Interviewer: The target is carbon monoxide dehydrogenase from Alkalicoccus, possibly a single domain.

Target sequence: MIHGNGKITLPGRRAAIMDQLQDPDVLKESMMGCRKLTELEKNKYQAELEIGVPGVKGVYEAVLTIEEGEYPKRCQMLVQGEGKPGSVEAAGEIKLTSRKNGETLLHYSYTASVQGTVASLGKPVLNGAAKVIINDFFKKAKKEIVKDQKENSS

Starting minibinder: SREEILEEAREERRIVFDVARGIYETLVEEGSSRKEIVRELREFFRRFGAEEYFEEALRELES

Modelled complex:
Amino acid sequence: MIHGNGKITLPGRRAAIMDQLQDPDVLKESMMGCRKLTELEKNKYQAELEIGVPGVKGVYEAVLTIEEGEYPKRCQMLVQGEGKPGSVEAAGEIKLTSRKNGETLLHYSYTASVQGTVASLGKPVLNGAAKVIINDFFKKAKKEIVKDQKENSS
Amino acid sequence: SREEILEEAREERRIVFDVARGIYETLVEEGSSRKEIVRELREFFRRFGAEEYFEEALRELES
Repeated sequence: MIHGNGKITLPGRRAAIMDQLQDPDVLKESMMGCRKLTELEKNKYQAELEIGVPGVKGVYEAVLTIEEGEYPKRCQMLVQGEGKPGSVEAAGEIKLTSRKNGETLLHYSYTASVQGTVASLGKPVLNGAAKVIINDFFKKAKKEIVKDQKENSS
Repeated sequence: SREEILEEAREERRIVFDVARGIYETLVEEGSSRKEIVRELREFFRRFGAEEYFEEALRELES
């Protein structure tokens, strides 16, 4: 129902990028409005997120489950979120491809379904909100990955 | 503080424009006519209290 995809170039090799994207510190800094991130078990986190996007604003509790695909090429993620505006079930996948210059091309895709008051916004608005949220995540993740690499190389 | 309030207002406007870009791209990908796209964007800006920015946003999205 809701769906999208995108690409982003990240510095470093696929294995390093895959590990960094699963690093709890990177996740906490990258998720929009993340106030708390708690590891429930391996590859499963509970997060409290304050979302500031029109139509879907609110505080959400989310459970993120990382499902390993073909390491380091692919990884899947499931998100189940709930807040006063409604609930969301989302599935995403990232695919990593090596670039000639030693960088990694990350392709992501996702689908999501929503319930509650937010569902009345309609597909174009919901897709727009999802794009903003996902773009924000990867923009912040790239910043954190670059920051981490500079600190480790000094 | 007064500066924090002003910065929040600027950020909210930027986020509204970003959602509008997503609406635009979704409708273009679905093959919607320009008339339909304009109608949807105007309604979005009106619904979220940003009608005054509609013409500017449309101009940027179509440029």

Designer: All structures and outcomes here are computed predictions, not measurements.

Interviewer: The first mutant has Val19→Ile, Gly22→Leu and Leu27→Ile. Val19 rests against target Gly128 and Val132, Gly22 grazes target Gly128 and Lys131, and Leu27 meets target Pro124. What happens?

Designer: It ranks far worse than the start, our baseline, and has no reliable placement. Leucine may be too bulky where glycine faces the target helix, though no replacement is isolated.

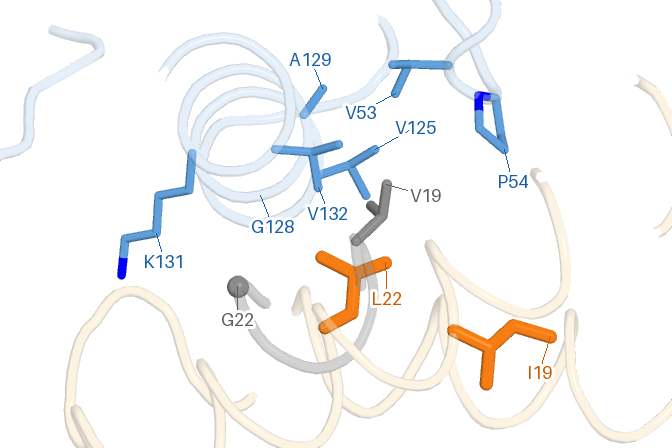
Val19→Ile and Gly22→Leu are overlaid on the baseline pose near target Gly128 and Val132, with old side chains gray, new ones orange and target residues blue. Here and below, any dashes link polar atoms that lie close in one sampled model; the text counts only contacts that most of the models share.

Interviewer: What about Ile23→Phe, Glu25→Gly and Phe48→Ser? Ile23 touches target Pro124 and Val125, Glu25 forms a salt bridge with target Lys131, and Phe48 covers target Pro54 and Gly55.

Designer: The calculation strongly disfavors it and finds no convincing complex. Removing both a charge pair and an aromatic contact probably costs too much.

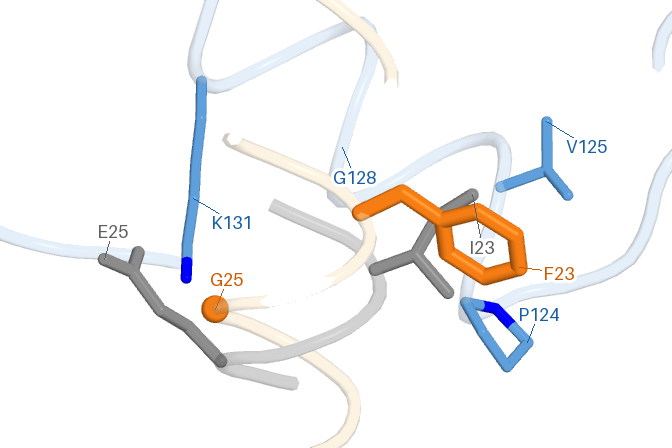
Ile23→Phe and Glu25→Gly are shown with target Pro124, Val125 and Lys131.

Interviewer: And Thr26→Asp, Glu29→Tyr and Phe44→Ile? Thr26 meets target Asn127, Glu29 brushes target Lys131, and Phe44 touches target Val125.

Designer: This also ranks far worse, with its position uncertain. Aspartate may weaken the binder's first helix or bring a charge too far into the interface.

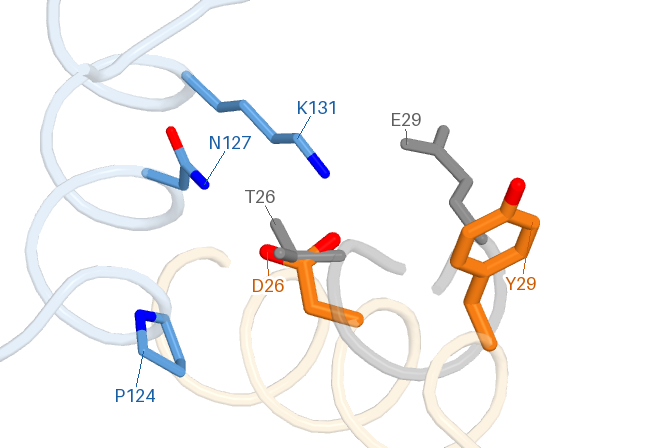
Thr26→Asp and Glu29→Tyr appear beside target Asn127 and Lys131.

Interviewer: Next come Asp18→Ala, Ile23→Thr and Glu43→Arg. Asp18 grazes target Val132, Ile23 lies against target Pro124 and Val125, and Glu43 has no lasting contact.

Designer: It ranks better and becomes the baseline. Thr23 keeps both contacts and adds a hydrogen bond to the backbone of target Pro124, while Val19 gains target Ala129. Contacts at 18 and 43 are unchanged. Threonine's mix of methyl and hydroxyl plausibly suits this spot, but the other replacements may contribute.

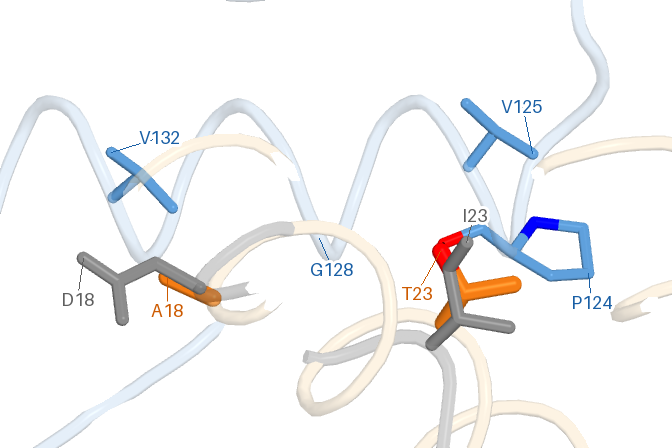
Ile23→Thr and Asp18→Ala are shown with target Pro124, Val125 and Val132.

Interviewer: How about Ile15→Thr, Glu25→Arg and Arg47→Ile? Ile15 touches target Val53 and Pro54, Glu25 pairs with target Lys131, and Arg47 leans on target Leu121.

Designer: That mutant is strongly disfavored. Thr15 keeps its neighbors, but positions 25 and 47 disengage, although Arg43 bonds to the backbone of target Leu121. Putting a positive charge near the lysine probably hurts.

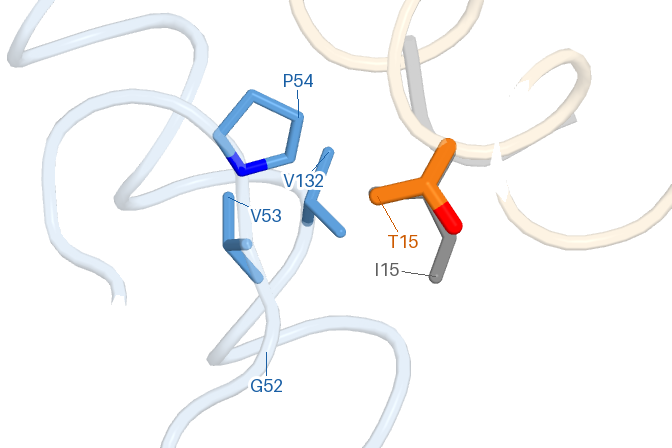
Ile15→Thr appears beside target Val53 and Pro54.

Interviewer: What of Glu4→Thr, Glu12→Gln and Phe44→Met? Glu4 has no stable contact, Glu12 forms a salt bridge with target Lys57, and Phe44 meets target Val125.

Designer: It ranks far better and is the new baseline. Thr4 remains uninvolved, Gln12 only skims target Gly52, Pro54 and Lys57, and Met44 still meets target Val125. Flexible methionine may fit better, but the contacts don't explain the gain.

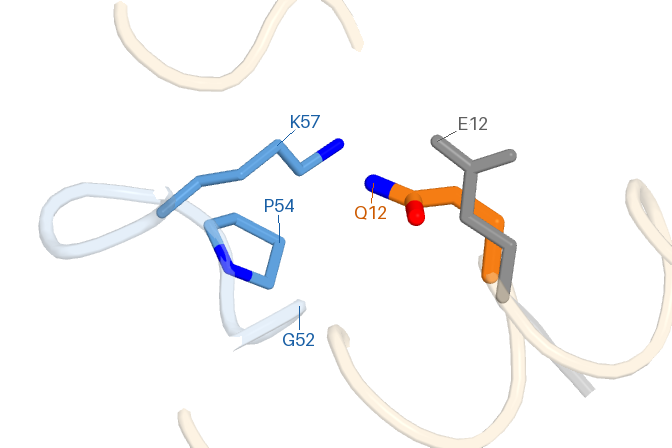
Glu12→Gln is shown with target Gly52, Pro54 and Lys57.

Interviewer: Now Val19→Ile, Thr26→Asn and Glu30→Gln. Val19 sits against target Gly128, Ala129 and Val132. Thr26 touches target Pro124 and hydrogen-bonds to target Asn127, while Glu30 grazes target Lys123 and Pro124.

Designer: The calculation strongly disfavors it. Ile19 trades target Val132 for Val53, Asn26 loses target Asn127, and Thr23 loses its backbone bond. The larger side chains may shift the helix.

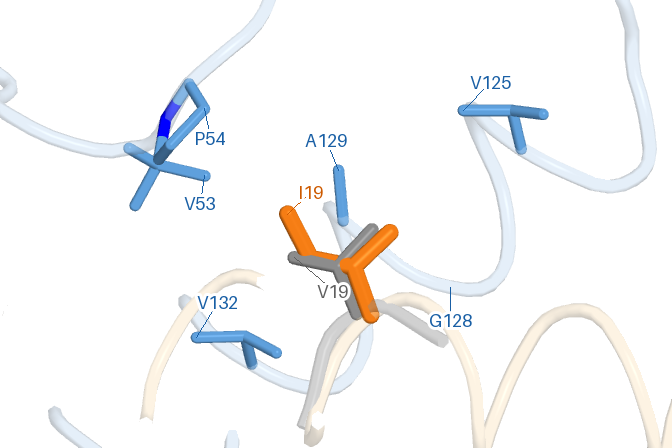
Val19→Ile appears among target Val53, Gly128, Ala129 and Val132.

Interviewer: And Arg13→Lys, Gly22→Ala and Thr26→Asn? Arg13 has no lasting contact, Gly22 skims target Pro124 and Gly128, and Thr26 bonds to target Asn127.

Designer: It ranks worse. Ala22 reaches target Gly128 and Lys131, while Val19 loses that glycine. Asn26 leaves target Asn127 and takes over Thr23's bond to target Pro124. The new contacts seem to displace existing ones.

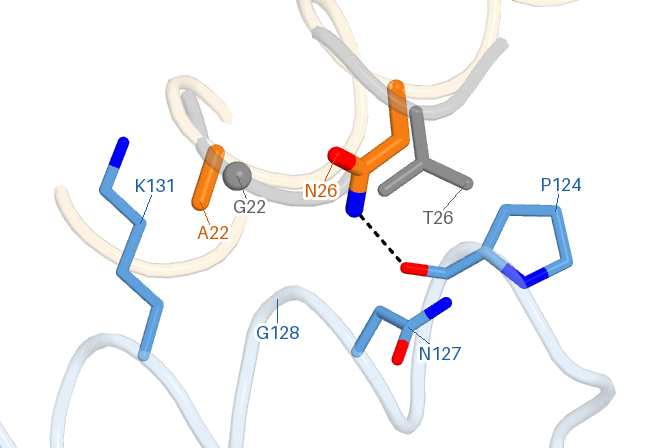
Thr26→Asn and Gly22→Ala are shown with target Pro124, Asn127, Gly128 and Lys131.

Interviewer: What about Val19→Ile, Thr23→Ala and Arg47→Phe? Val19 and Thr23 sit against the target helix. Arg47 now hydrogen-bonds to target Ser120, including its backbone, and touches target Leu121.

Designer: This mutant is disfavored. Ile19 and Ala23 preserve their packing, and Phe47 reaches target Gly55, Val56 and Leu121. However, the hydrogen bonds from 23, 26 and 47 vanish, along with Glu25's salt bridge. New backbone bonds from Gln12 and Arg43 apparently don't compensate.

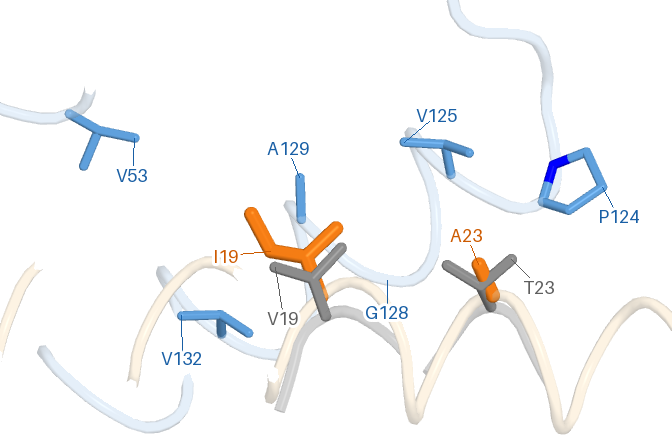
Val19→Ile and Thr23→Ala appear near target Pro124, Val125 and Val132.

Interviewer: Suppose Arg47→Phe comes with Leu61→Ile and Ser63→Ala. Only Arg47 steadily contacts the target, at Ser120 and Leu121.

Designer: The result ranks worse. Phe47 retains target Leu121 but cannot hydrogen-bond to the serine, and Thr26 loses its bond too. Those polar losses are the likely cause.

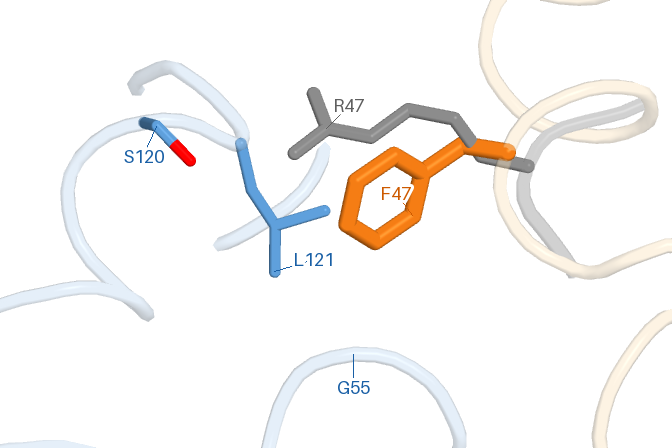
Arg47→Phe is shown with target Gly55, Ser120 and Leu121.

Interviewer: And Glu30→Met, Met44→Leu and Phe48→Met? Glu30 brushes target Lys123 and Pro124, Met44 meets target Val125, and Phe48 covers target Pro54 and Gly55.

Designer: It ranks far worse. Met30 settles against target Pro124 and Leu44 keeps target Val125, but Met48 loses target Gly55, and Val19 loses target Gly128 and Ala129. Reshaping the second helix may unseat the first.

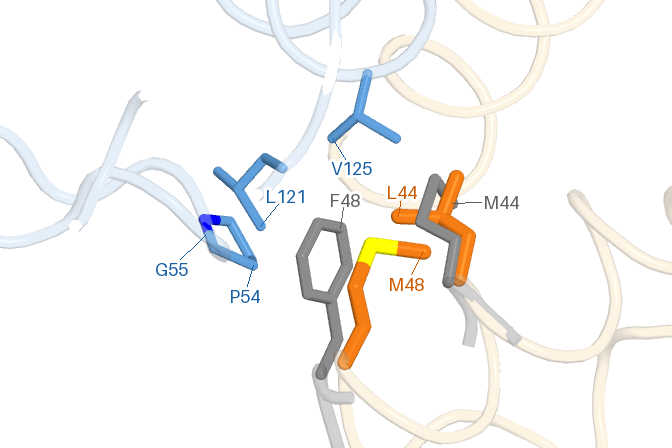
Phe48→Met and Met44→Leu appear beside target Pro54, Gly55 and Val125.

Interviewer: How do Gly22→Ser, Glu30→Val and Arg47→Lys fare? Gly22 and Glu30 lightly touch the target around Pro124, and Arg47 bonds to target Ser120.

Designer: Together they are strongly disfavored. Ser22 meets target Gly128, Val30 disengages, and Lys47 keeps only target Leu121. Glu25's salt bridge and Thr26's hydrogen bond also go. Positive charge alone seemingly cannot reproduce arginine's bonding, and serine may crowd the helix.

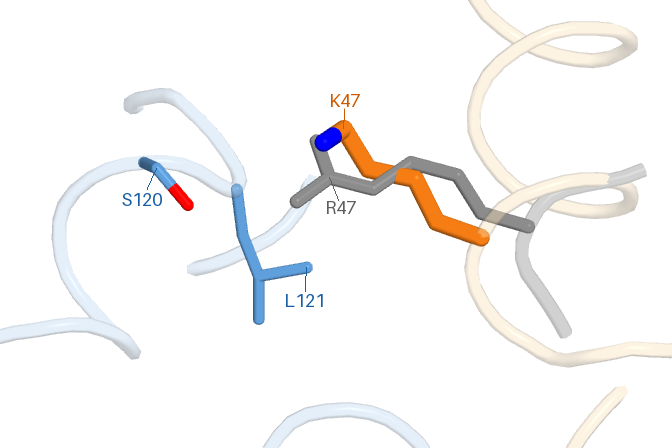
Arg47→Lys is shown with target Ser120 and Leu121.

Interviewer: Next are Gln12→Phe, Ala18→Ser and Val19→Phe. Gln12 skims the target's Pro54 loop, Ala18 grazes target Val132, and Val19 fits against target Gly128, Ala129 and Val132.

Designer: This ranks far worse, with no dependable arrangement. A phenyl ring is probably too large for valine's space.

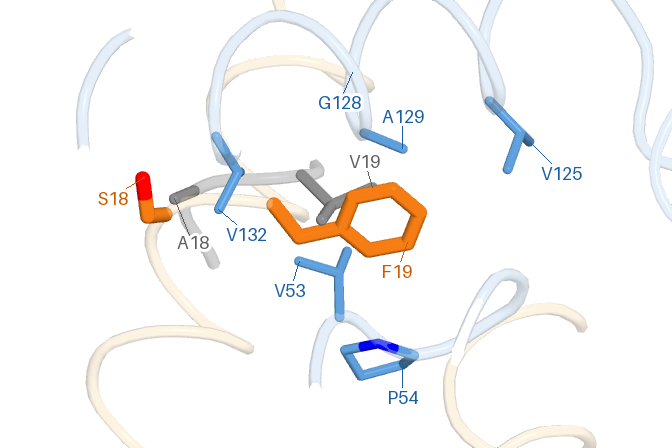
Val19→Phe and Ala18→Ser appear near target Gly128, Ala129 and Val132.

Interviewer: What about Glu25→Leu, Leu27→Ile and Arg47→Glu? Their partners are, respectively, target Lys131, target Pro124, and target Ser120 with Leu121.

Designer: The calculation disfavors it. Ile27 keeps its contact, but Leu25 loses the salt bridge, Glu47 merely brushes target Leu121, and Thr26's hydrogen bond disappears. Lost polar contacts again look responsible.

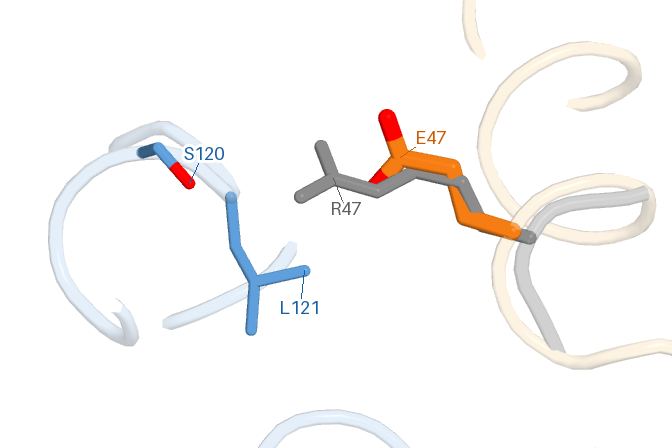
Arg47→Glu is shown with target Ser120 and Leu121.

Interviewer: And Glu30→Leu, Met44→Leu and Arg47→Phe? Glu30 grazes target Lys123 and Pro124, Met44 touches target Val125, and Arg47 engages target Ser120 and Leu121.

Designer: That mutant ranks far worse. Leu30 skims the proline and Leu44 keeps the valine, while Phe47 loses the serine. Val19 loses target Gly128 and Ala129, as in the other Leu44 mutant, suggesting that methionine helps seat the first helix.

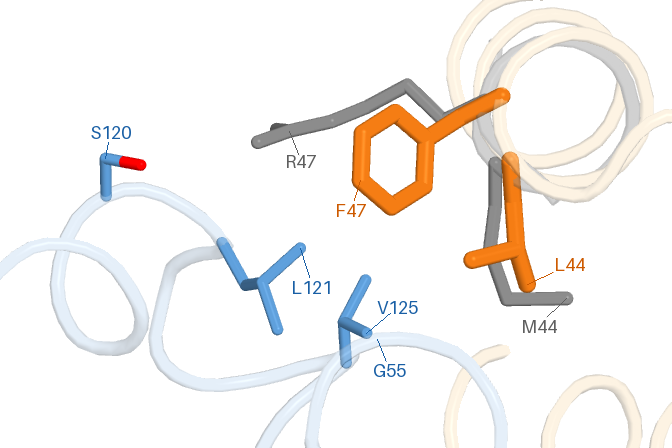
Arg47→Phe and Met44→Leu appear beside target Ser120, Leu121 and Val125.

Interviewer: Consider Ile15→Tyr, Val16→Trp and Phe48→Ile. All three original residues touch the target's Pro54 loop, Val16 only lightly.

Designer: It is strongly disfavored. Tyr15 adds target Met32, Gly52 and Val132, and both Trp16 and Ile48 meet target Pro54. Yet Thr23 and Thr26 lose their hydrogen bonds, so bulk at the loop may pry the binder from the target helix.

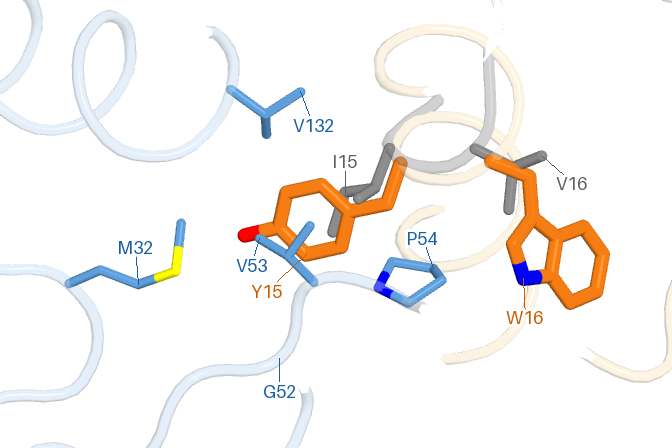
Ile15→Tyr and Val16→Trp are shown with target Met32, Val53 and Pro54.

Interviewer: What of Val19→Phe, Thr26→Ala and Arg47→Tyr? Val19 nestles by target Gly128, while Thr26 and Arg47 bond to target Asn127 and Ser120, respectively.

Designer: It ranks far worse and yields no trustworthy complex, like the other Phe19 mutant. Crowding is plausible, compounded by replacing hydrogen-bonding residues.

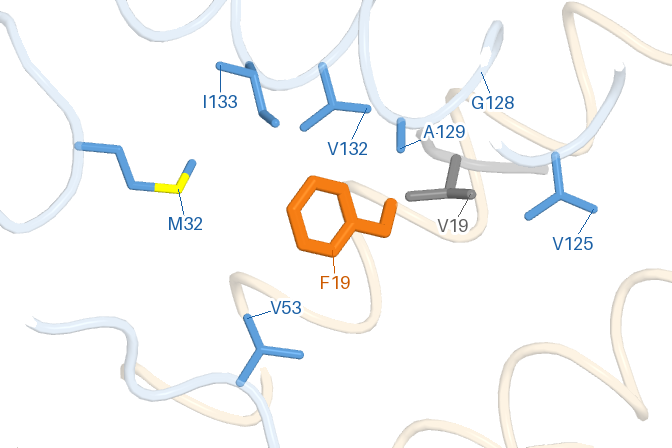
Val19→Phe appears among target Val53, Gly128, Ala129 and Val132.

Interviewer: And Gly22→Leu, Glu30→Asp and Arg47→Gln? Gly22 skims target Pro124 and Gly128, Glu30 brushes target Lys123 and Pro124, and Arg47 engages target Ser120 and Leu121.

Designer: The calculation strongly disfavors it. As with the earlier Leu22 mutant, its placement is unresolved, suggesting little room at that position.

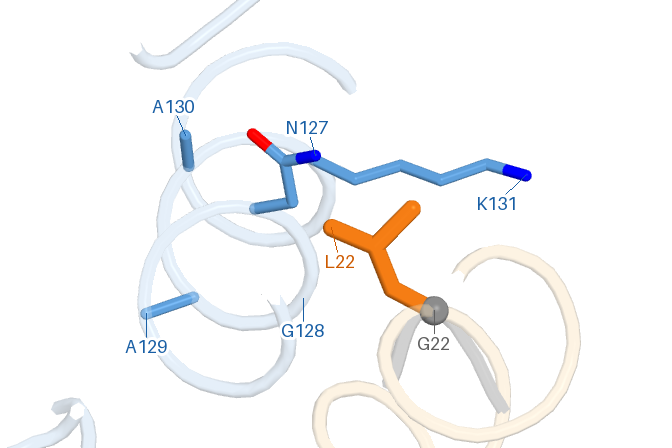
Gly22→Leu is overlaid on the baseline pose beside target Asn127, Gly128 and Lys131.

Interviewer: Which design ranks best overall?

Designer: The sixth mutant, which ranks far better than the start and has a confidently predicted interface. It carries Glu4→Thr, Glu12→Gln, Asp18→Ala, Ile23→Thr, Glu43→Arg and Phe44→Met.

Final sequence: SRETILEEAREQRRIVFAVARGTYETLVEEGSSRKEIVRELRRMFRRFGAEEYFEEALRELES

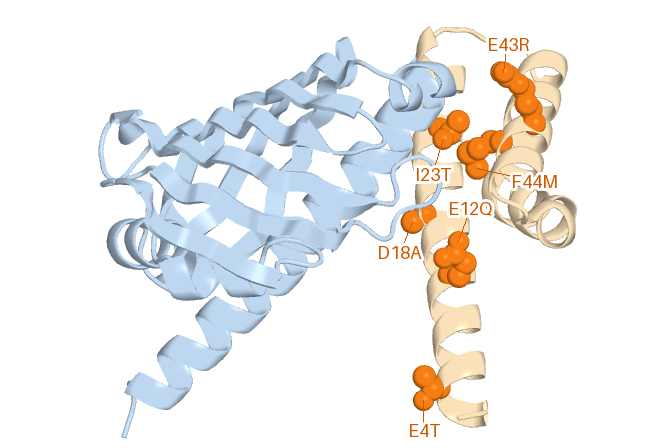
The final complex shows the target in pale blue and the binder in pale orange, with side chains changed from the start as orange spheres.

Interviewer: So what does this target want from a binder?

Designer: The predictions favor a close fit against the target helix, using compact side chains: Val19 against target Gly128, Ala129 and Val132, with glycine at 22. Nonpolar residues surround them, with Leu27 on target Pro124, Met44 on target Val125, and Ile15 and Phe48 on the target's Pro54 loop.

They also favor specific polar partners: Thr23 for the backbone of target Pro124, Thr26 for target Asn127, Arg47 for target Ser120, and Glu25 for target Lys131.

Since replacements always come in groups, each preference is an inference. Still, the predictions argue against added bulk at 15, 16, 19 and 22, leucine at 44, losing the ring at 48, and giving up those polar contacts for extra hydrophobic surface.